A nanobody against an MmcQ/YjbR family DNA-binding protein

The starting design is a 114-residue nanobody that sits on a largely helical face of an MmcQ/YjbR family DNA-binding protein from Gemmatimonadota. All structures and binding outcomes here are computed, not measured.

Target sequence: MSAADLPADAGPPADRNALDRVRAICLSLPEAFEQAAWGEPTFRVRKKIFAMHASAGTHHGRGRDGLWCAAPVGVQQMLVRARPDAYFIPPYVGVKGWIGIHIDAVDDAELRGLIIQSYCRIAPRKLQALVED

Starting nanobody: QVQLQESGGGLVQAGGSLRLSCAASGSISRKATWGWYRQAPGKQREFVAISSQFYPIYAGSVKGRFTISRDNAKNTVYLQMNSLEPEDTAVYYCNVLEDGIDYWGQGTQVTVSA

The two are predicted to dock like this:
């Protein structure tokens, strides 16, 4: 595990560390698995990334643990406008409409819904059916 | 061209409840994102709630008191507002984001008296 699991800032306290919350949700999804890339955990289905963790202690983390997820057209701008305290435009994939999430600023229900939204944009249709109601 | 019609606003005493509705003039995909925003006198429009296929998201000031819900068959979103406070007084606006396009309603007044 990379330096991402080490506290890097004095962000708000949580009852669980940010990466543990992300893992619990991501790894519950059909055929999802964790694989490191550029020193950070990524979460994948059929080799495609649907969530990318950015450690608080790295230059990409900007002092807070983040999660980058795919999002439907226009949703990135809507979320950033609605809650700039929780949402941001991530580097590299932001131009593709991915949303950055400050993990400490969202509860588990919100985090889960955003991760499932990304998963259902990335995963094959038959796997999506195992998640969507 | 989608048009949105809000209803259900009015005058209510503090501690009371109201239910807002917003109906779209045409079919809206179940994958669309609906929202409620509000603007109090002298303030900028602020986020209240968002509903997508997979999540609701609430402003901190309303979380636990307000509930967003949607009826895809009726192309309608609702905002159940409980435990209302005078600070909730505002014009409430409905919004739909579908395929990157924002649609906005004309707003409905909610007034909460002490």
């Amino acid at each position: 595990m990379s330096a991402a699991d080490l506290p890097a800032d004095a962000g708000p306290p949580a009852d669980r560390n940010a990466l543990d919350r992300v893992r619990a949700i991501c790894l519950s999804l059909p055929e999802a698995f964790e694989q490191a890339a550029w020193g950070e955990p990524t979460f994948r289905v059929r080799k495609k990334i649907f969530a990318m963790h950015a450690s608080a202690g790295t230059h990409h983390g900007r002092g807070r643990d983040g999660l980058w997820c795919a999002a439907p057209v226009g949703v990135q701008q809507m979320l950033v406008r609605a809650r700039p305290d929780a949402y941001f435009i991530p580097p590299y994939v932001g131009v593709k409409g991915w949303i950055g999430i400050h993990i400490d600023a969202v509860d588990d229900a919100e985090l889960r819904g955003l991760i499932i939204q990304s998963y259902c944009r990335i995963a094959p249709r038959k796997l999506q059916a195992l998640v969507e109601d | 061209q989608v048009q949105l019609q809000e209803s259900g606003g009015g005058l209510v005493q503090a501690g009371g409840s109201l239910r807002l509705s917003c109906a779209a003039s045409g079919s809206i995909s179940r994958k669309a994102t609906w929202g409620w925003y509000r603007q109090a006198p002298g303030k900028q429009r602020e986020f209240v709630a968002i509903s997508s296929q997979f999540y609701p998201i609430y402003a901190g000031s309303v979380k636990g008191r307000f509930t967003i819900s949607r009826d895809n068959a009726k192309n309608t979103v609702y905002l159940q507002m409980n435990s209302l406070e005078p600070e909730d007084t505002a014009v409430y606006y409905c919004n739909v984001l579908e395929d990157g396009i924002d649609y906005w309603g004309q707003g409905t007044q909610v007034t909460v008296s002490a």

Numbering runs sequentially along each chain, not by an antibody scheme. From the binder's CDR2, Phe54 lies against target Gly113, Ile116, Gln117, Cys120 and Glu132. Its neighbour Tyr55 covers target Gly113 and Leu114 and hydrogen-bonds to Gln117, while binder Ile57 meets target Tyr87 and Glu110. Binder Thr33, Ile50 and Leu97 gather around target Met78, with Leu97 also reaching target Gly74 and Val75. Framework Phe47 rests on target Ala82 and Arg83, and binder Arg30 and Lys63 form salt bridges with target Glu132 and Asp107, respectively.

The first mutant carries S52K and F54I, and the result is a large loss in predicted binding. Ser52 only grazes target Gln117, but Phe54 spreads across the target helix from Gly113 to Cys120. The mutant cannot be placed reliably, so it is only an inference that isoleucine covers this surface poorly or that lysine crowds it.

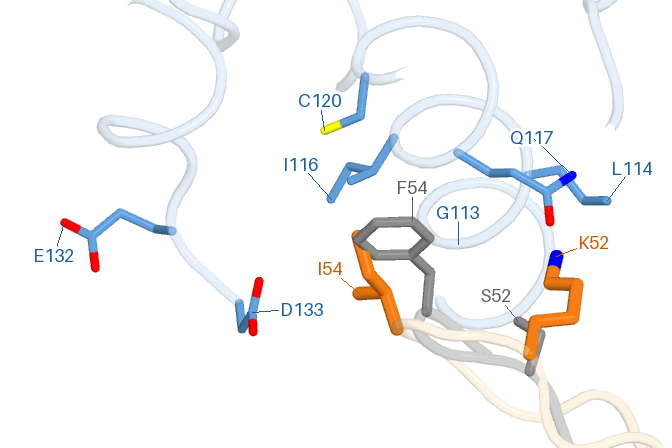
F54I and S52K, with old side chains gray, new ones orange and target residues blue, including Gly113, Ile116, Gln117 and Cys120. Throughout, dashed lines are the polar contacts of just the one model drawn; a bond that most other predictions lack is treated as absent in the text.

Computed against the starting design, S52T with D99S is negative for binding. Threonine brushes target Gln117 as serine does, and position 99 loses its faint contact with target Val73. Binder Tyr55 gains target Ala109 but gives up Leu114 and the Gln117 hydrogen bond, and binder Phe54 leaves target Gly113. The branched threonine may be nudging the aromatic pair.

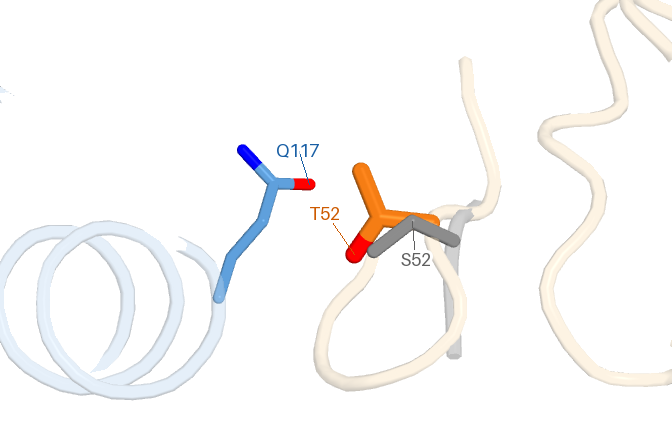
S52T beside target Gln117.

The I57G, G100F mutant is modelled as a severely compromised binder, with no dependable placement. Glycine removes the side chain lying on target Tyr87 and Glu110, while phenylalanine adds bulk where Gly100 skims target Val73. Either could be responsible.

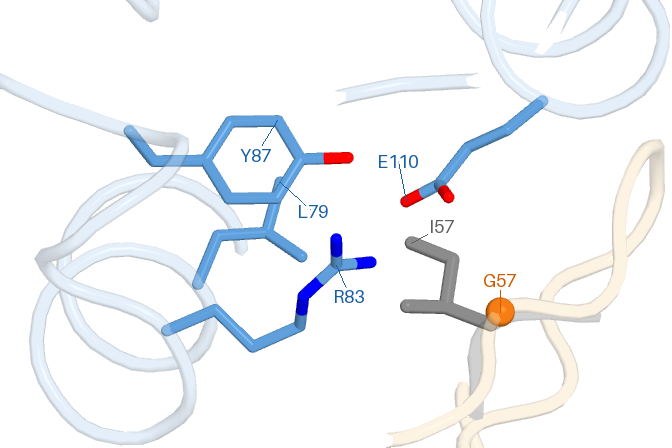
I57G with target Leu79, Arg83, Tyr87 and Glu110.

As a result of I57V and D102L, predicted affinity increases. Position 57 trades target Tyr87 and Glu110 for Arg83, and binder Tyr55 adds contacts with target Leu79 and Glu110. Valine is one carbon smaller yet still hydrophobic, which may let the loop settle closer. Position 102 has no lasting target contact before or after, though an indirect contribution is possible. Both replacements are carried forward in the best design so far.

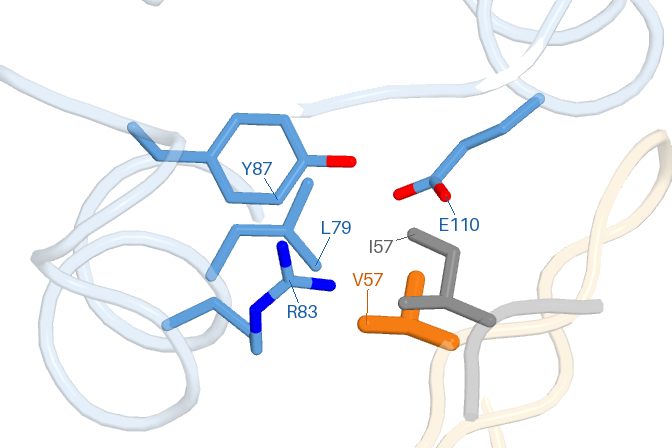
I57V with target Leu79, Arg83, Tyr87 and Glu110.

In terms of predicted binding, T33I with Y55N is a long step backward. Thr33 normally touches target Met78, and Tyr55 now spans target Leu79 and the helix bearing Gln117. Asparagine is probably too short and polar to do that job, but no trustworthy complex emerges to show it.

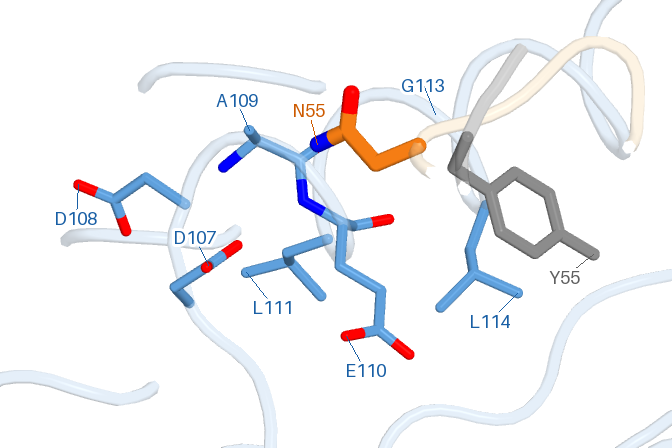
Y55N laid onto the earlier design's pose, near target Glu110, Gly113 and Leu114.

There is reason to expect that T33I with F54S makes binding much weaker. The nanobody docks differently: Ile33 keeps target Met78 and adds Gly74, but Ser54 merely grazes target Pro72, away from the helix that phenylalanine covers. Losing the ring plausibly removes an anchor, although T33I may share the blame.

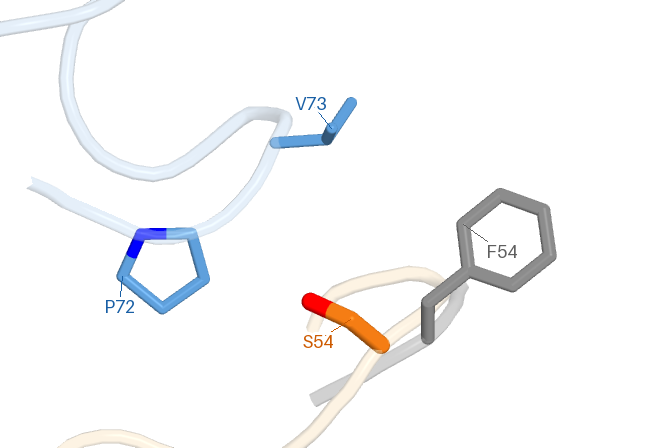
F54S near target Pro72 and Val73, with the old binder laid onto the new pose.

For F54Y with G100L, the computed result is a large loss relative to the best design so far. Tyr54 keeps the phenylalanine's contacts, also reaches target Cys120 and hydrogen-bonds to Glu132. Leu100 rests on target Val73, which glycine only skims. Binder Tyr55 loses target Glu110, but the contacts hardly explain so large a drop.

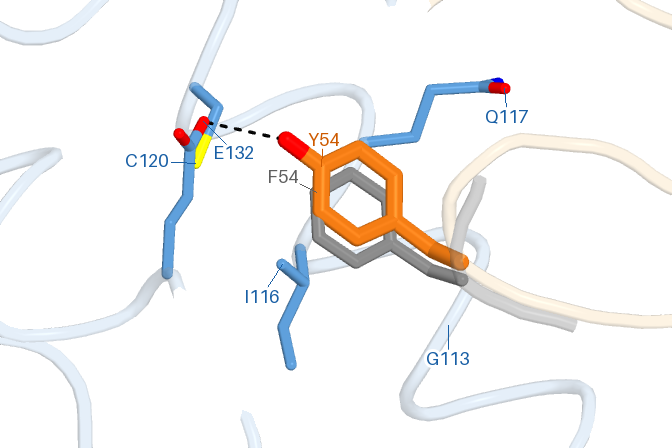
F54Y with target Gly113, Ile116, Gln117, Cys120 and Glu132.

Computed against the best design so far, S52N with P56L is about flat for binding. The asparagine amide turns a glancing contact with target Gln117 into a hydrogen bond. Leu56, like proline, scarcely reaches target Glu110, and binder Tyr55 loses its contact there. With no net gain, the pair is not kept.

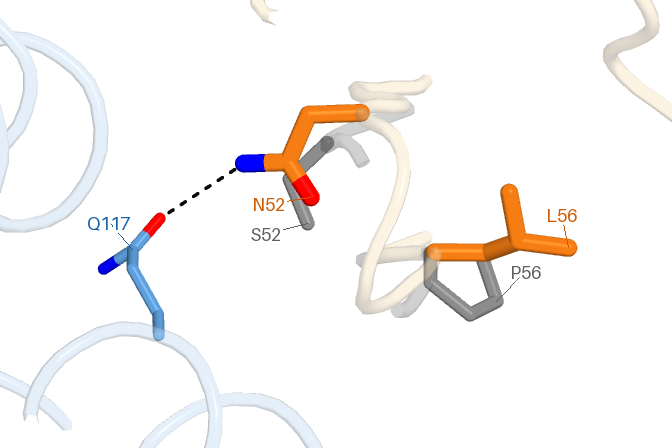
S52N and P56L with target Gln117.

The N95E, L97F mutant is predicted to bind about as well as the best design so far. Where Asn95 only brushes target Met78, glutamate lies against it and forms a salt bridge with target Arg81. Phe97 keeps target Gly74 but exchanges Val75 and Met78 for Val73 and Gln77. The nanobody shifts, so that its Tyr37 hydrogen-bonds to target Arg81 and its Thr33 to the backbone of target Val73. Meanwhile its Phe47 leaves target Ala82, and its Phe54 leaves target Gly113 and Ile116. Gains and losses seem to cancel, and neither replacement is retained.

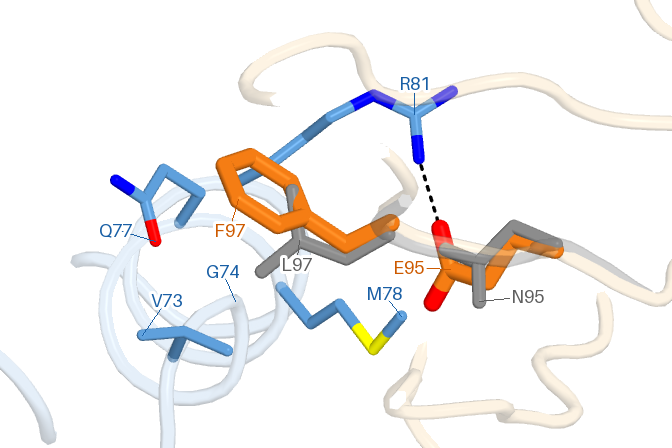
L97F and N95E with target Val73, Gln77, Met78 and Arg81, the old binder laid onto the new pose.

With T33R and L97W, predicted affinity falls sharply. Both original side chains sit against target Met78, and both replacements are much larger. Crowding around the methionine is a reasonable guess, as the mutant finds no convincing position.

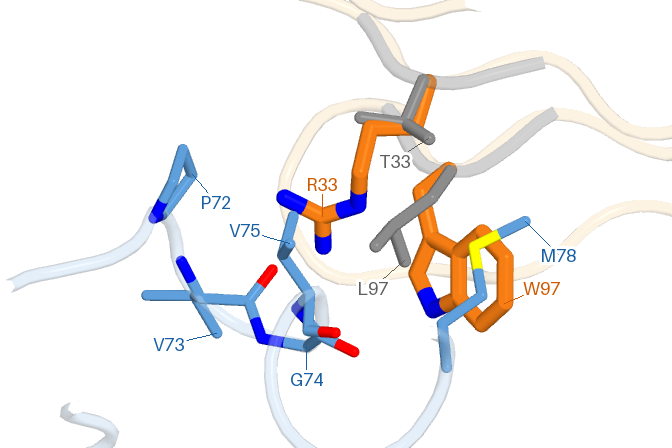
L97W and T33R laid onto the earlier design's pose, near target Gly74, Val75 and Met78.

Y58E with G100S is a major setback for modelled binding. Position 58 stays at the fringe of target Arg83, so glutamate gains no salt bridge, while Ser100 makes fuller contact with target Val73 than glycine does. Binder Tyr55 loses target Leu79 and Glu110, suggesting that one or both replacements disturb how CDR2 sits.

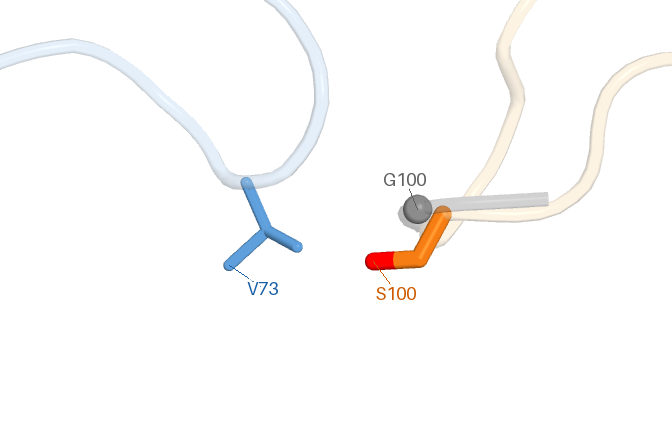
G100S beside target Val73.

P56R with V57R is expected to make binding far weaker. Pro56 lies near target Glu110, which might welcome a positive charge, but Val57 rests on target Arg83, where arginine would bring both bulk and repulsion. Without a reliable complex, this remains conjecture.

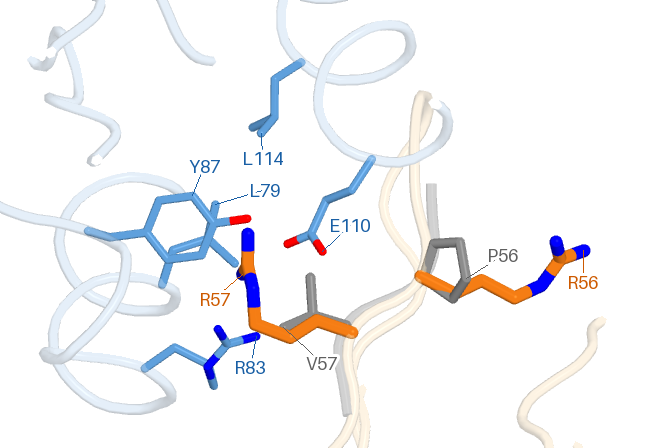
V57R and P56R laid onto the earlier design's pose, near target Arg83, Tyr87 and Glu110.

For S52A with P56L, the result is a predicted gain over the best design so far. Positions 52 and 56 still only graze target Gln117 and Glu110, respectively, and binder Tyr55 loses target Glu110, so the contacts do not account for it. The earlier S52N mutant also carries Leu56, which shows that alanine is favored over asparagine in this setting, perhaps because a small side chain leaves the loop room to settle. What leucine contributes is unresolved. Both replacements are carried forward.

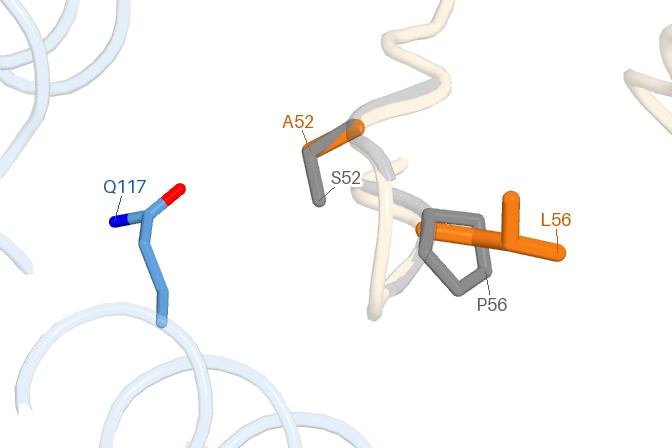
S52A and P56L with target Gln117.

Computed against this updated design, R30G with Y55Q is negative for binding. By now Arg30 only brushes target Asp133, and glycine makes no stable contact. Gln55 retains target Gly113 and Leu114 but loses Leu79 and Gln117, hydrogen bond included, while binder Ile50 picks up target Leu79. The missing tyrosine ring seems the likelier cause, though glycine could also loosen CDR1.

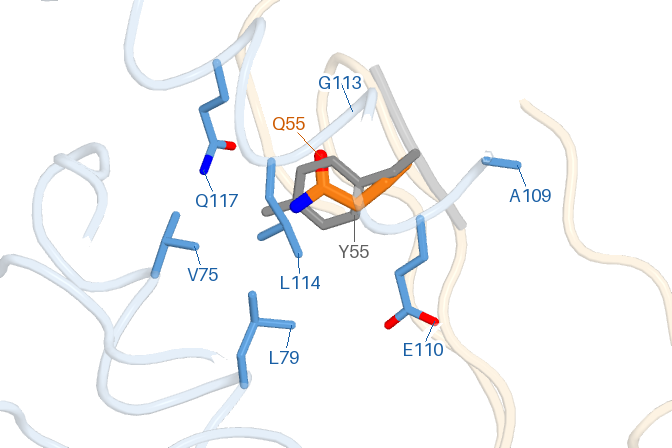
Y55Q with target Leu79, Gly113, Leu114 and Gln117.

The V57Y, G100I mutant is modelled as a much poorer binder and has no well-defined position on the target. Tyrosine may be too large for valine's place against target Arg83, and isoleucine may crowd target Val73 or restrict a backbone that needs glycine's freedom.

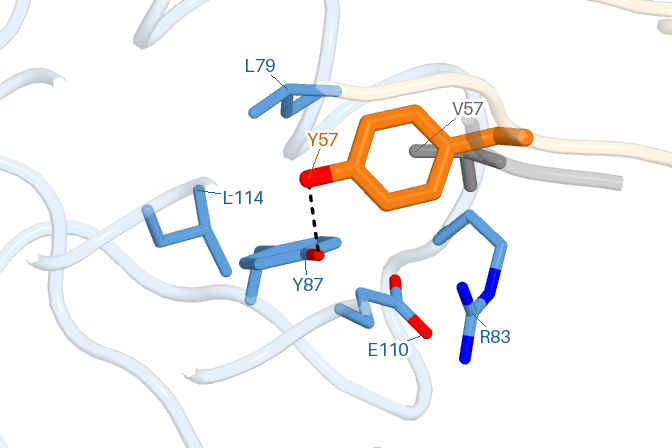
V57Y with target Leu79, Arg83, Tyr87 and Glu110.

The best design overall carries S52A, P56L, I57V and D102L. It is predicted to bind far better than the starting nanobody, with a confidently modelled interface.

Final nanobody: QVQLQESGGGLVQAGGSLRLSCAASGSISRKATWGWYRQAPGKQREFVAISAQFYLVYAGSVKGRFTISRDNAKNTVYLQMNSLEPEDTAVYYCNVLEDGILYWGQGTQVTVSA

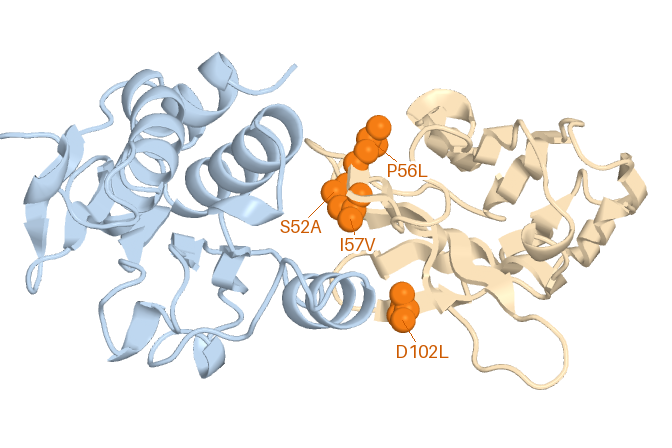
The final complex, with the target pale blue, the binder pale orange and the side chains changed by S52A, P56L, I57V and D102L as orange spheres.

The predictions favor a mostly hydrophobic interface built on two binder rings. Phe54 lies along the target helix from Gly113 to Cys120, where the glycine leaves room for a ring to approach, and Tyr55 reaches target Leu79 and Leu114 while hydrogen-bonding to Gln117. Around target Met78, they favor the moderate size of binder Thr33, Ile50 and Leu97, although Phe97 is tolerated alongside Glu95. Beside the rings, they favor a small alanine at binder position 52, accompanied by Leu56, and a compact valine at 57 against target Arg83, with framework Phe47 on target Ala82.

They argue against replacing binder Thr33, Phe54, Tyr55 or Gly100, and against glycine, arginine or tyrosine at 57, although each warning rests on paired replacements. Extra hydrogen bonds and salt bridges are no guarantee of better predicted binding here: both gains come from mutants that keep the aromatic pair and trim a side chain near it.